The target is an alpha/beta fold hydrolase from Enterobacteriaceae.

Target sequence: MNTIYERGASPFIPGFELRDVVLENGIMLRVAIGGSGAPLVMLHGHPQNHVTWRKVAPELAKYYTVILPDLRGYGDSSKPASDETHRPYSKRVMANDIVMLMNALQIQTFSFIGDG

Starting binder sequence: MIIMVSDPKRIFMYDEKEGKFFILEKDENGRVVSMREVSKEEAVKEALPKLKEMFKIAKRVKEILSR

Modelled complex:
Amino acid sequence: MNTIYERGASPFIPGFELRDVVLENGIMLRVAIGGSGAPLVMLHGHPQNHVTWRKVAPELAKYYTVILPDLRGYGDSSKPASDETHRPYSKRVMANDIVMLMNALQIQTFSFIGDG
Amino acid sequence: MIIMVSDPKRIFMYDEKEGKFFILEKDENGRVVSMREVSKEEAVKEALPKLKEMFKIAKRVKEILSR
Repeated sequence: MNTIYERGASPFIPGFELRDVVLENGIMLRVAIGGSGAPLVMLHGHPQNHVTWRKVAPELAKYYTVILPDLRGYGDSSKPASDETHRPYSKRVMANDIVMLMNALQIQTFSFIGDG
Repeated sequence: MIIMVSDPKRIFMYDEKEGKFFILEKDENGRVVSMREVSKEEAVKEALPKLKEMFKIAKRVKEILSR
């Protein structure tokens, strides 16, 4: 069971809405969502947050449903005490986190770009 | 840059920094249960149209960020 909280318009990215998405593992991720079309997830790198995409996201939103999460431990997402030790070495774990987020958003087919 | 395309059963991944391709399998709950490196030839055979689309998007992203 997944819970999504609507948080209103993004103050940083024109045309985007903020949501807080509680994943199956209890982690809450802040996401900004905008546009329409095929789903495209863009993931920020260390030590940023989703606002790093502010120059790109509005342009891509003309053609895609653009989804910009804050990674766990960053921005407004959950910051659990038990962190993963080597995020760059855990491509499998990163992929699984993104799949859980997209399942919570009821999106089964999507594309992803990570700045990593 | 990492590029992925996901469908209900699999994820196709390209790691640009390492120049490597991967296929990840999902279980019945949509969770990733395996990851294997594949050759460029296999990745192209399995996913070329999707990968071409993603390379175009990645190029556009880089272009915008360079402005």

Every structure and outcome here comes from computational prediction, and none has been measured in an experiment.

## Trial 1: Glu18

Does mutating the binder's Glu18 to Asp impair binding? No, predicted binding is left intact. This loop residue forms a salt bridge with the target's Lys91, and the shorter Asp keeps both the charge and the bridge. The starting design remains the baseline.

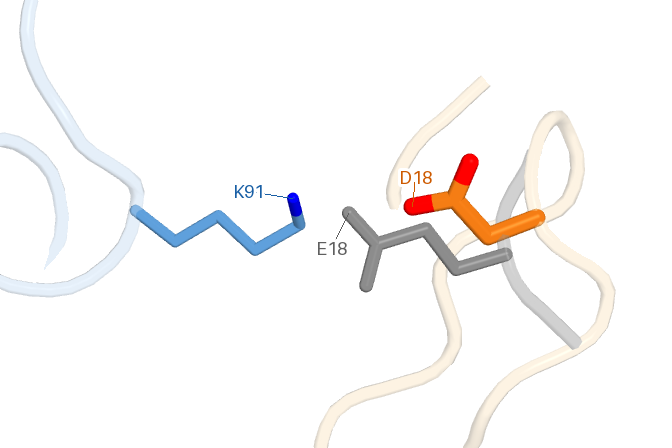
Glu18 to Asp beside Lys91, with the old side chain gray, the new one orange and the target's residues blue. Dashes in these pictures mark polar contacts in a single prediction; a bond that most other predictions lack is treated as absent in the text.

## Trial 2: Ile2 and Phe22

Would Ile2 to Thr, together with Phe22 to Trp, disrupt binding? No, modelled binding looks undisturbed. In the binder's first strand, Thr2 rests against the target's Phe112 where Ile2 met Met94, and the backbone hydrogen bond to Gly114 persists. In the third strand, Trp22 lies against the target's Lys91 as Phe did. Neither mutation is kept.

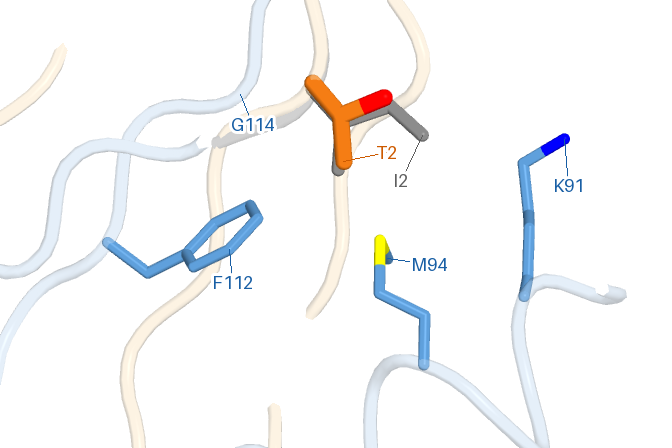
Ile2 to Thr, with the target's Lys91, Met94, Phe112 and Gly114.

## Trial 3: Ile11

Does binding survive Ile11 to Val intact? Yes, and it is predicted to improve. In the binder's second strand, Ile11 grazes the target's Ala95 and Val99, while Val grazes only Val99.

Elsewhere, binder Val32 leaves Ala95, but Ile2 reaches the target's Lys91, Met4 reaches Met94, and the Gly30 backbone hydrogen-bonds to Asn103. The smaller side chain may let the sheet settle better against this target helix. Val11 joins the baseline.

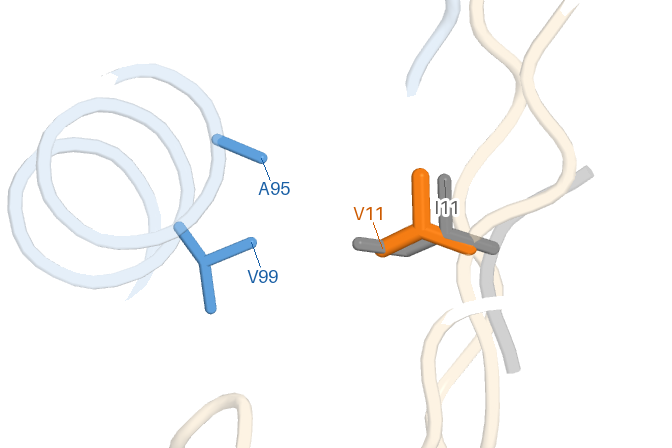
Ile11 to Val, with the target's Ala95 and Val99.

## Trial 4: Arg31 and Val32

Do Arg31 to Ser and Val32 to Thr impair binding? Yes, predicted binding is impaired. In this binder loop, Ser31 gives up the salt bridge to the target's Glu24 and only brushes Asn96. Thr32 trades nonpolar contact with Val99 for hydrogen bonds to Asn96, and binder Met4 slips off Met94. The new bonds apparently fail to repay these losses, though neither mutation is tested alone. Both are dropped.

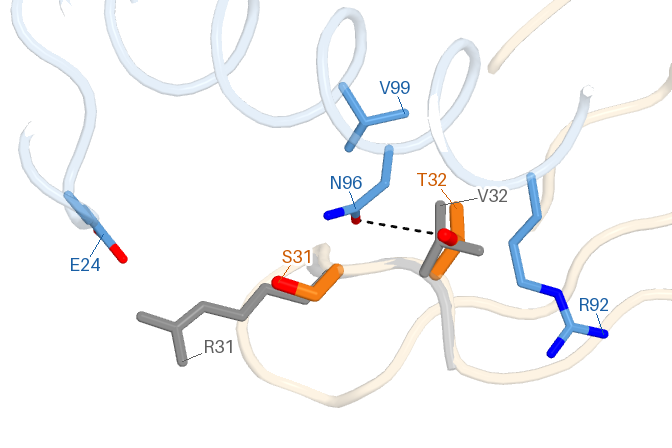
Arg31 to Ser and Val32 to Thr, with the target's Glu24, Arg92, Asn96 and Val99.

## Trial 5: Lys17

Would Lys17 to Arg disrupt binding? No, computed binding looks undisturbed. In the baseline this loop lysine only skims the target's Gly116, and Arg makes no lasting contact, so little seems to be at stake. Lys17 stays.

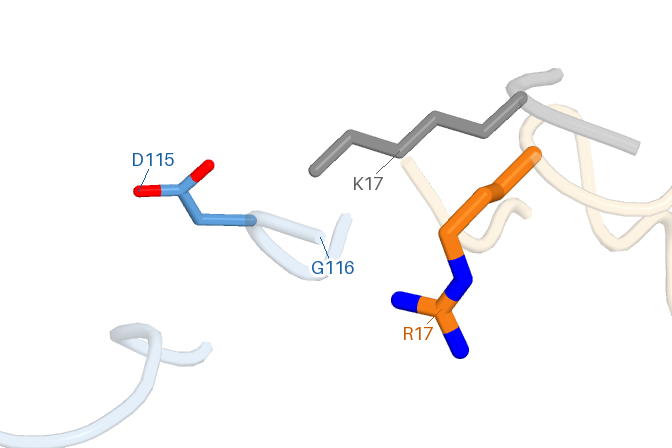
Lys17 to Arg, near the target's Asp115 and Gly116.

## Trial 6: Val11 and Phe22

Does binding survive Val11 to Ile and Phe22 to Ile intact? No, it weakens in the prediction. Ile11 presses more firmly on the target's Val99, but Ile22 scarcely reaches Lys91, where the aromatic ring used to lie. Binder Ile2 loses Lys91 and Phe112, and Glu18 loses its salt bridge.

Undoing the gain of trial 3 probably contributes, so the missing ring cannot take all the blame. The baseline stands.

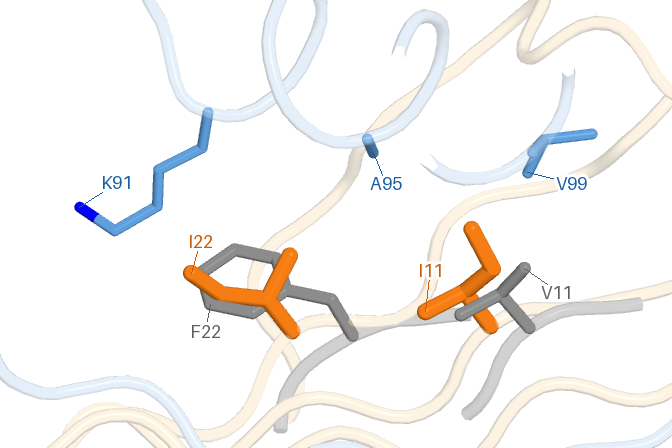
Val11 to Ile and Phe22 to Ile, with the target's Lys91, Ala95 and Val99.

## Trial 7: Ser6 and Val32

Do Ser6 to Tyr and Val32 to Gln impair binding? Yes, predicted binding is severely impaired. In the first strand, Tyr6 keeps serine's contact and backbone hydrogen bond with the target's Phe110 and adds contacts with Val99 and Phe112. In the loop, Gln32 leaves Val99 and only brushes Arg92.

Meanwhile, binder Ile2 and Glu18 lose Lys91, and Met4 loses Met94. The bulky ring may wedge the surfaces apart, or the polar Gln may release the loop. Both mutations are discarded.

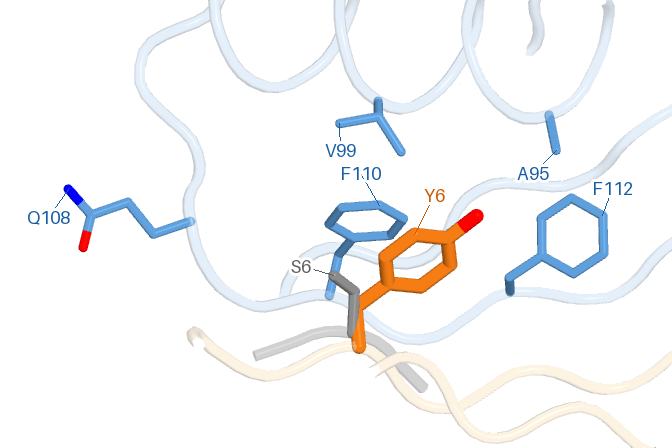
Ser6 to Tyr, with the target's Ala95, Val99, Gln108, Phe110 and Phe112.

## Trial 8: Met4 and Glu53

Would Met4 to Ile, with Glu53 to Gln, disrupt binding? Yes, predicted binding is badly disrupted. In the baseline, Met4 nestles among the target's Met94, Ala95 and Phe112 and pairs its backbone with Phe112, while Glu53, in the binder's helix, hydrogen-bonds to Tyr64.

The variant cannot be placed reliably on the target, so its contacts are unknown. Branched Ile may fit where flexible Met sat less well, but the lost charge at 53 could also matter. Neither is kept.

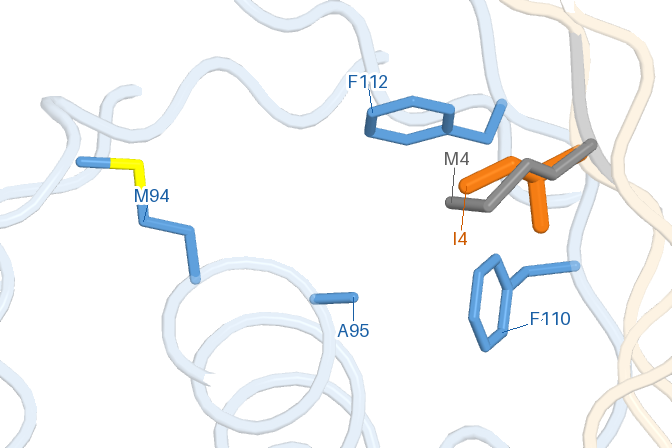
Met4 to Ile, with the target's Met94, Ala95, Phe110 and Phe112.

## Trial 9: Ser66

Does binding survive Ser66 to Asn intact? Yes, it is predicted to stay intact. At the end of the binder's helix, neither small polar residue makes lasting contact with the target. Ser66 stays.

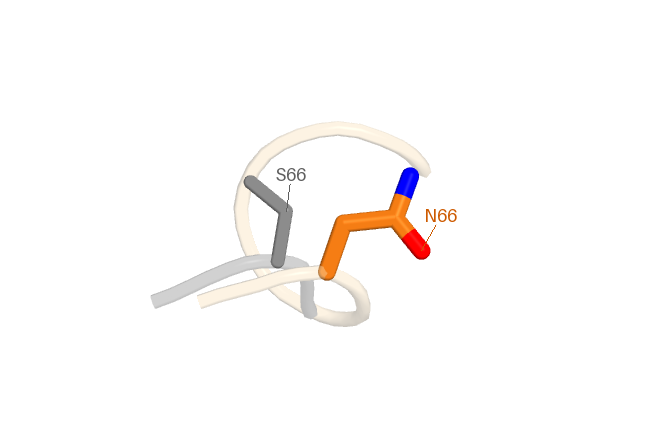
Ser66 to Asn, with no target residue close enough to draw.

## Trial 10: Asp15 and Val32

Do Asp15 to Gly and Val32 to Ile impair binding? Yes, modelled binding is impaired. Asp15, in the second strand, lies against the target's Lys91 and forms a salt bridge with it, and Gly does neither. Ile32 keeps Val99 and adds side-chain contact and a backbone hydrogen bond with Asn96. Binder Ile2 gains Gly116, while Met4 loses Met94.

The lost bridge is the likelier cause, although glycine may also loosen the strand. The baseline is unchanged.

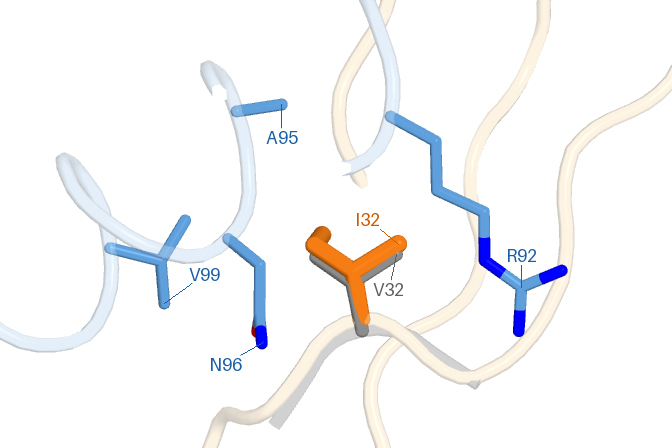
Val32 to Ile, with the target's Arg92, Ala95, Asn96 and Val99.

## Trial 11: Val44

Would Val44 to Phe disrupt binding? No, predicted binding looks undisturbed. This position in the binder's helix does not engage the target with either side chain, so the larger ring has nothing to grip there. Val44 stays.

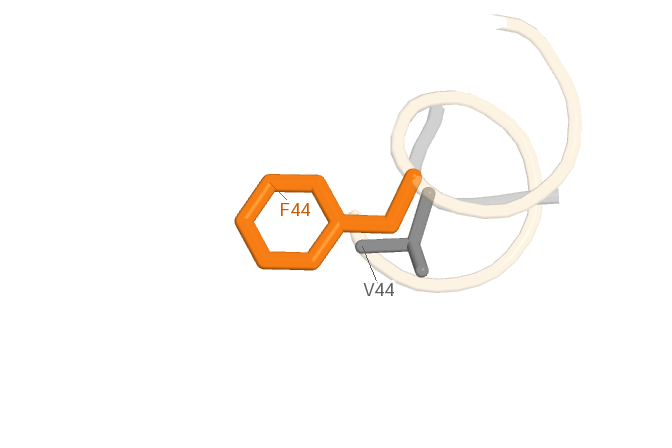
Val44 to Phe, with no target residue close enough to draw.

## Trial 12: Asp15

Does binding survive Asp15 to Val intact? No, it is predicted to weaken. Val still lies against the target's Lys91 but cannot pair with its charge, and binder Ile2 loses Lys91 too. Since Val suits strands well, this single mutation suggests that the missing carboxylate is the problem, probably in trial 10 as well. Asp15 stays.

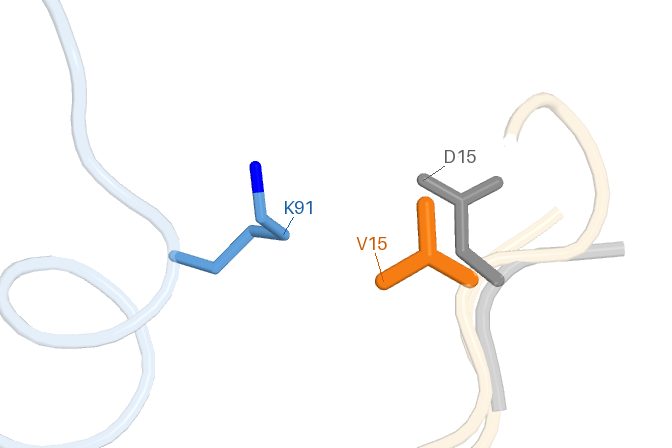
Asp15 to Val, with the target's Lys91.

## Trial 13: Met4 and Ser6

Do Met4 to Phe and Ser6 to Gly impair binding? Yes, computed binding falls sharply. Both first-strand residues keep their backbone hydrogen bonds. Phe4 still meets the target's Ala95 and Phe112 but exchanges Met94 for Leu43, and Gly6 has no side chain to set against Phe110. Binder Ile2 shifts from Lys91 and Phe112 to Gly116.

Backbone pairing alone seems insufficient, though the rigid ring and the flexible glycine cannot be judged separately. Both are dropped.

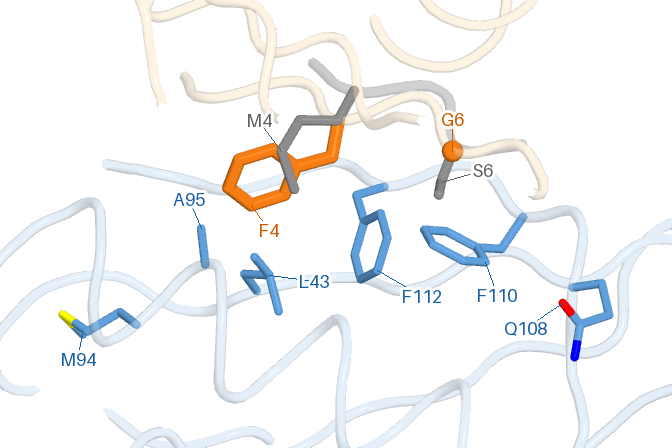
Met4 to Phe and Ser6 to Gly, with the target's Leu43, Met94, Ala95, Gln108, Phe110 and Phe112.

## Trial 14: Ser6 and Asn29

Would Ser6 to Lys, with Asn29 to Glu, disrupt binding? Yes, predicted binding is severely disrupted. In the baseline, Ser6 pairs with the target's Phe110, and the loop residue Asn29 just grazes Asn103. No dependable arrangement emerges for the variant. A long, charged Lys beside Phe110 is a plausible cause, but Glu29 is not ruled out. The baseline stands.

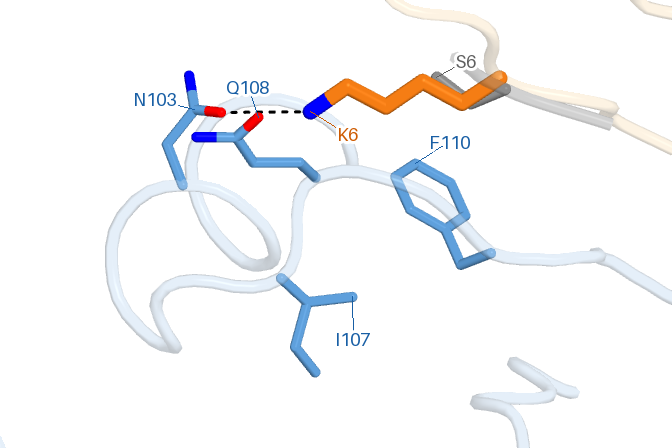
Ser6 to Lys, with the target's Asn103, Ile107, Gln108 and Phe110.

## Trial 15: Asp7 and Met54

Does binding survive Asp7 to Val and Met54 to Ala intact? Yes, and it is predicted to improve greatly. In the first strand, Val7 brushes the target's Gln108 and Thr109 just as Asp did. In the helix, Met54 lay against Ser111, Phe112 and Ile113, whereas Ala only skims Ser111 and Ile113. Binder Ile3 now reaches Ile113.

The contacts alone do not explain so large a gain. Ala may relieve crowding, and Val may steady the strand, but neither is tested alone. Both join the baseline.

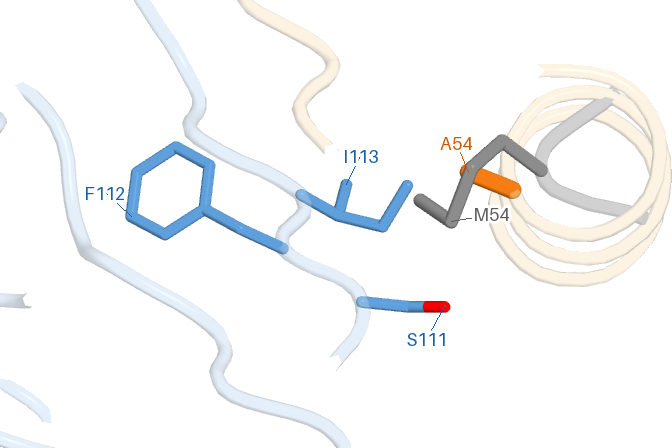
Met54 to Ala, with the target's Ser111, Phe112 and Ile113.

## Trial 16: Pro49

Does Pro49 to Glu impair binding? Yes, predicted binding is heavily impaired. Pro49 has no lasting contact with the target, yet the variant cannot be positioned with confidence. Contacts offer no explanation, but proline may shape the binder's helix in a way the interface needs. Pro49 stays.

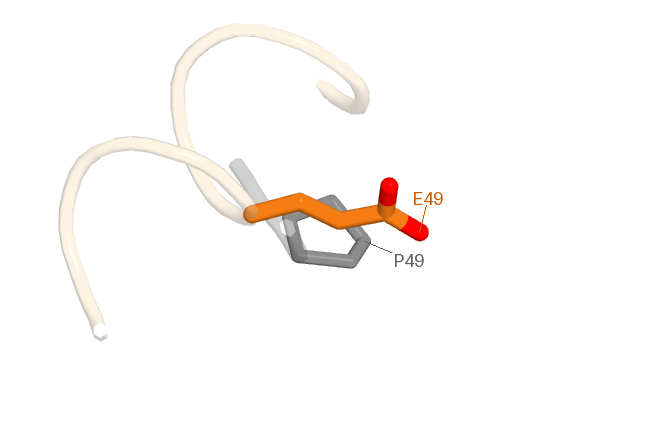
Pro49 to Glu, laid onto the earlier design's pose, with no target residue close enough to draw.

## Trial 17: Ser66

Would Ser66 to Asn disrupt binding in the current baseline? No, modelled binding looks undisturbed. As in trial 9, neither residue at this helix end engages the target, and Ser66 stays.

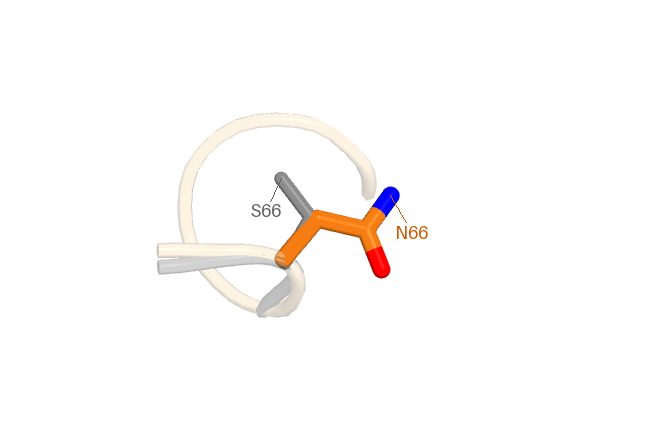
Ser66 to Asn, again with no target residue close enough to draw.

## What this target wants

The best design carries Ile11 to Val, Asp7 to Val and Met54 to Ala, and it is predicted to bind far better than the starting design.

Final binder sequence: MIIMVSVPKRVFMYDEKEGKFFILEKDENGRVVSMREVSKEEAVKEALPKLKEAFKIAKRVKEILSR

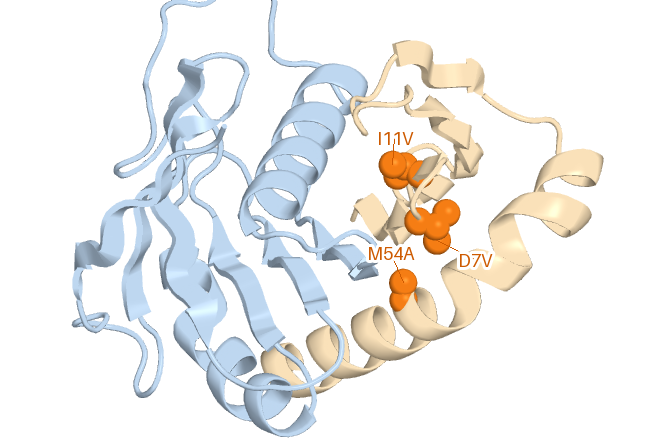
The whole final complex, with the target pale blue, the binder pale orange and the side chains that differ from the start as orange spheres.

The predictions favor a binder strand whose positions 2, 4 and 6 pair with the target's Gly114, Phe112 and Phe110. They favor flexible, nonpolar Met at 4 and small Ser at 6, although every replacement there came with a second mutation.

Around the target's Lys91, they favor an acid at binder position 15, with Glu or Asp at 18 and probably an aromatic ring at 22. Along the same target helix, compact Val at 11 does better than Ile, and a nonpolar residue at 32 covers Val99, while neighboring Arg31 pairs with Glu24.

The binder's helix sets nonpolar Ile57, Val61, Ile64 and Leu65 against the target's Leu40, Met42, Val56, Tyr64 and Ile113, and Arg60 pairs with Glu59, though no trial tests these binder positions. Small Ala54 is favored in combination with Val7.

The predictions argue against removing the charge at 15, disturbing positions 4 and 6, or replacing Pro49 with Glu. They also give no reason to add bulk just to make more contact, since both computed gains come with a smaller side chain at the interface.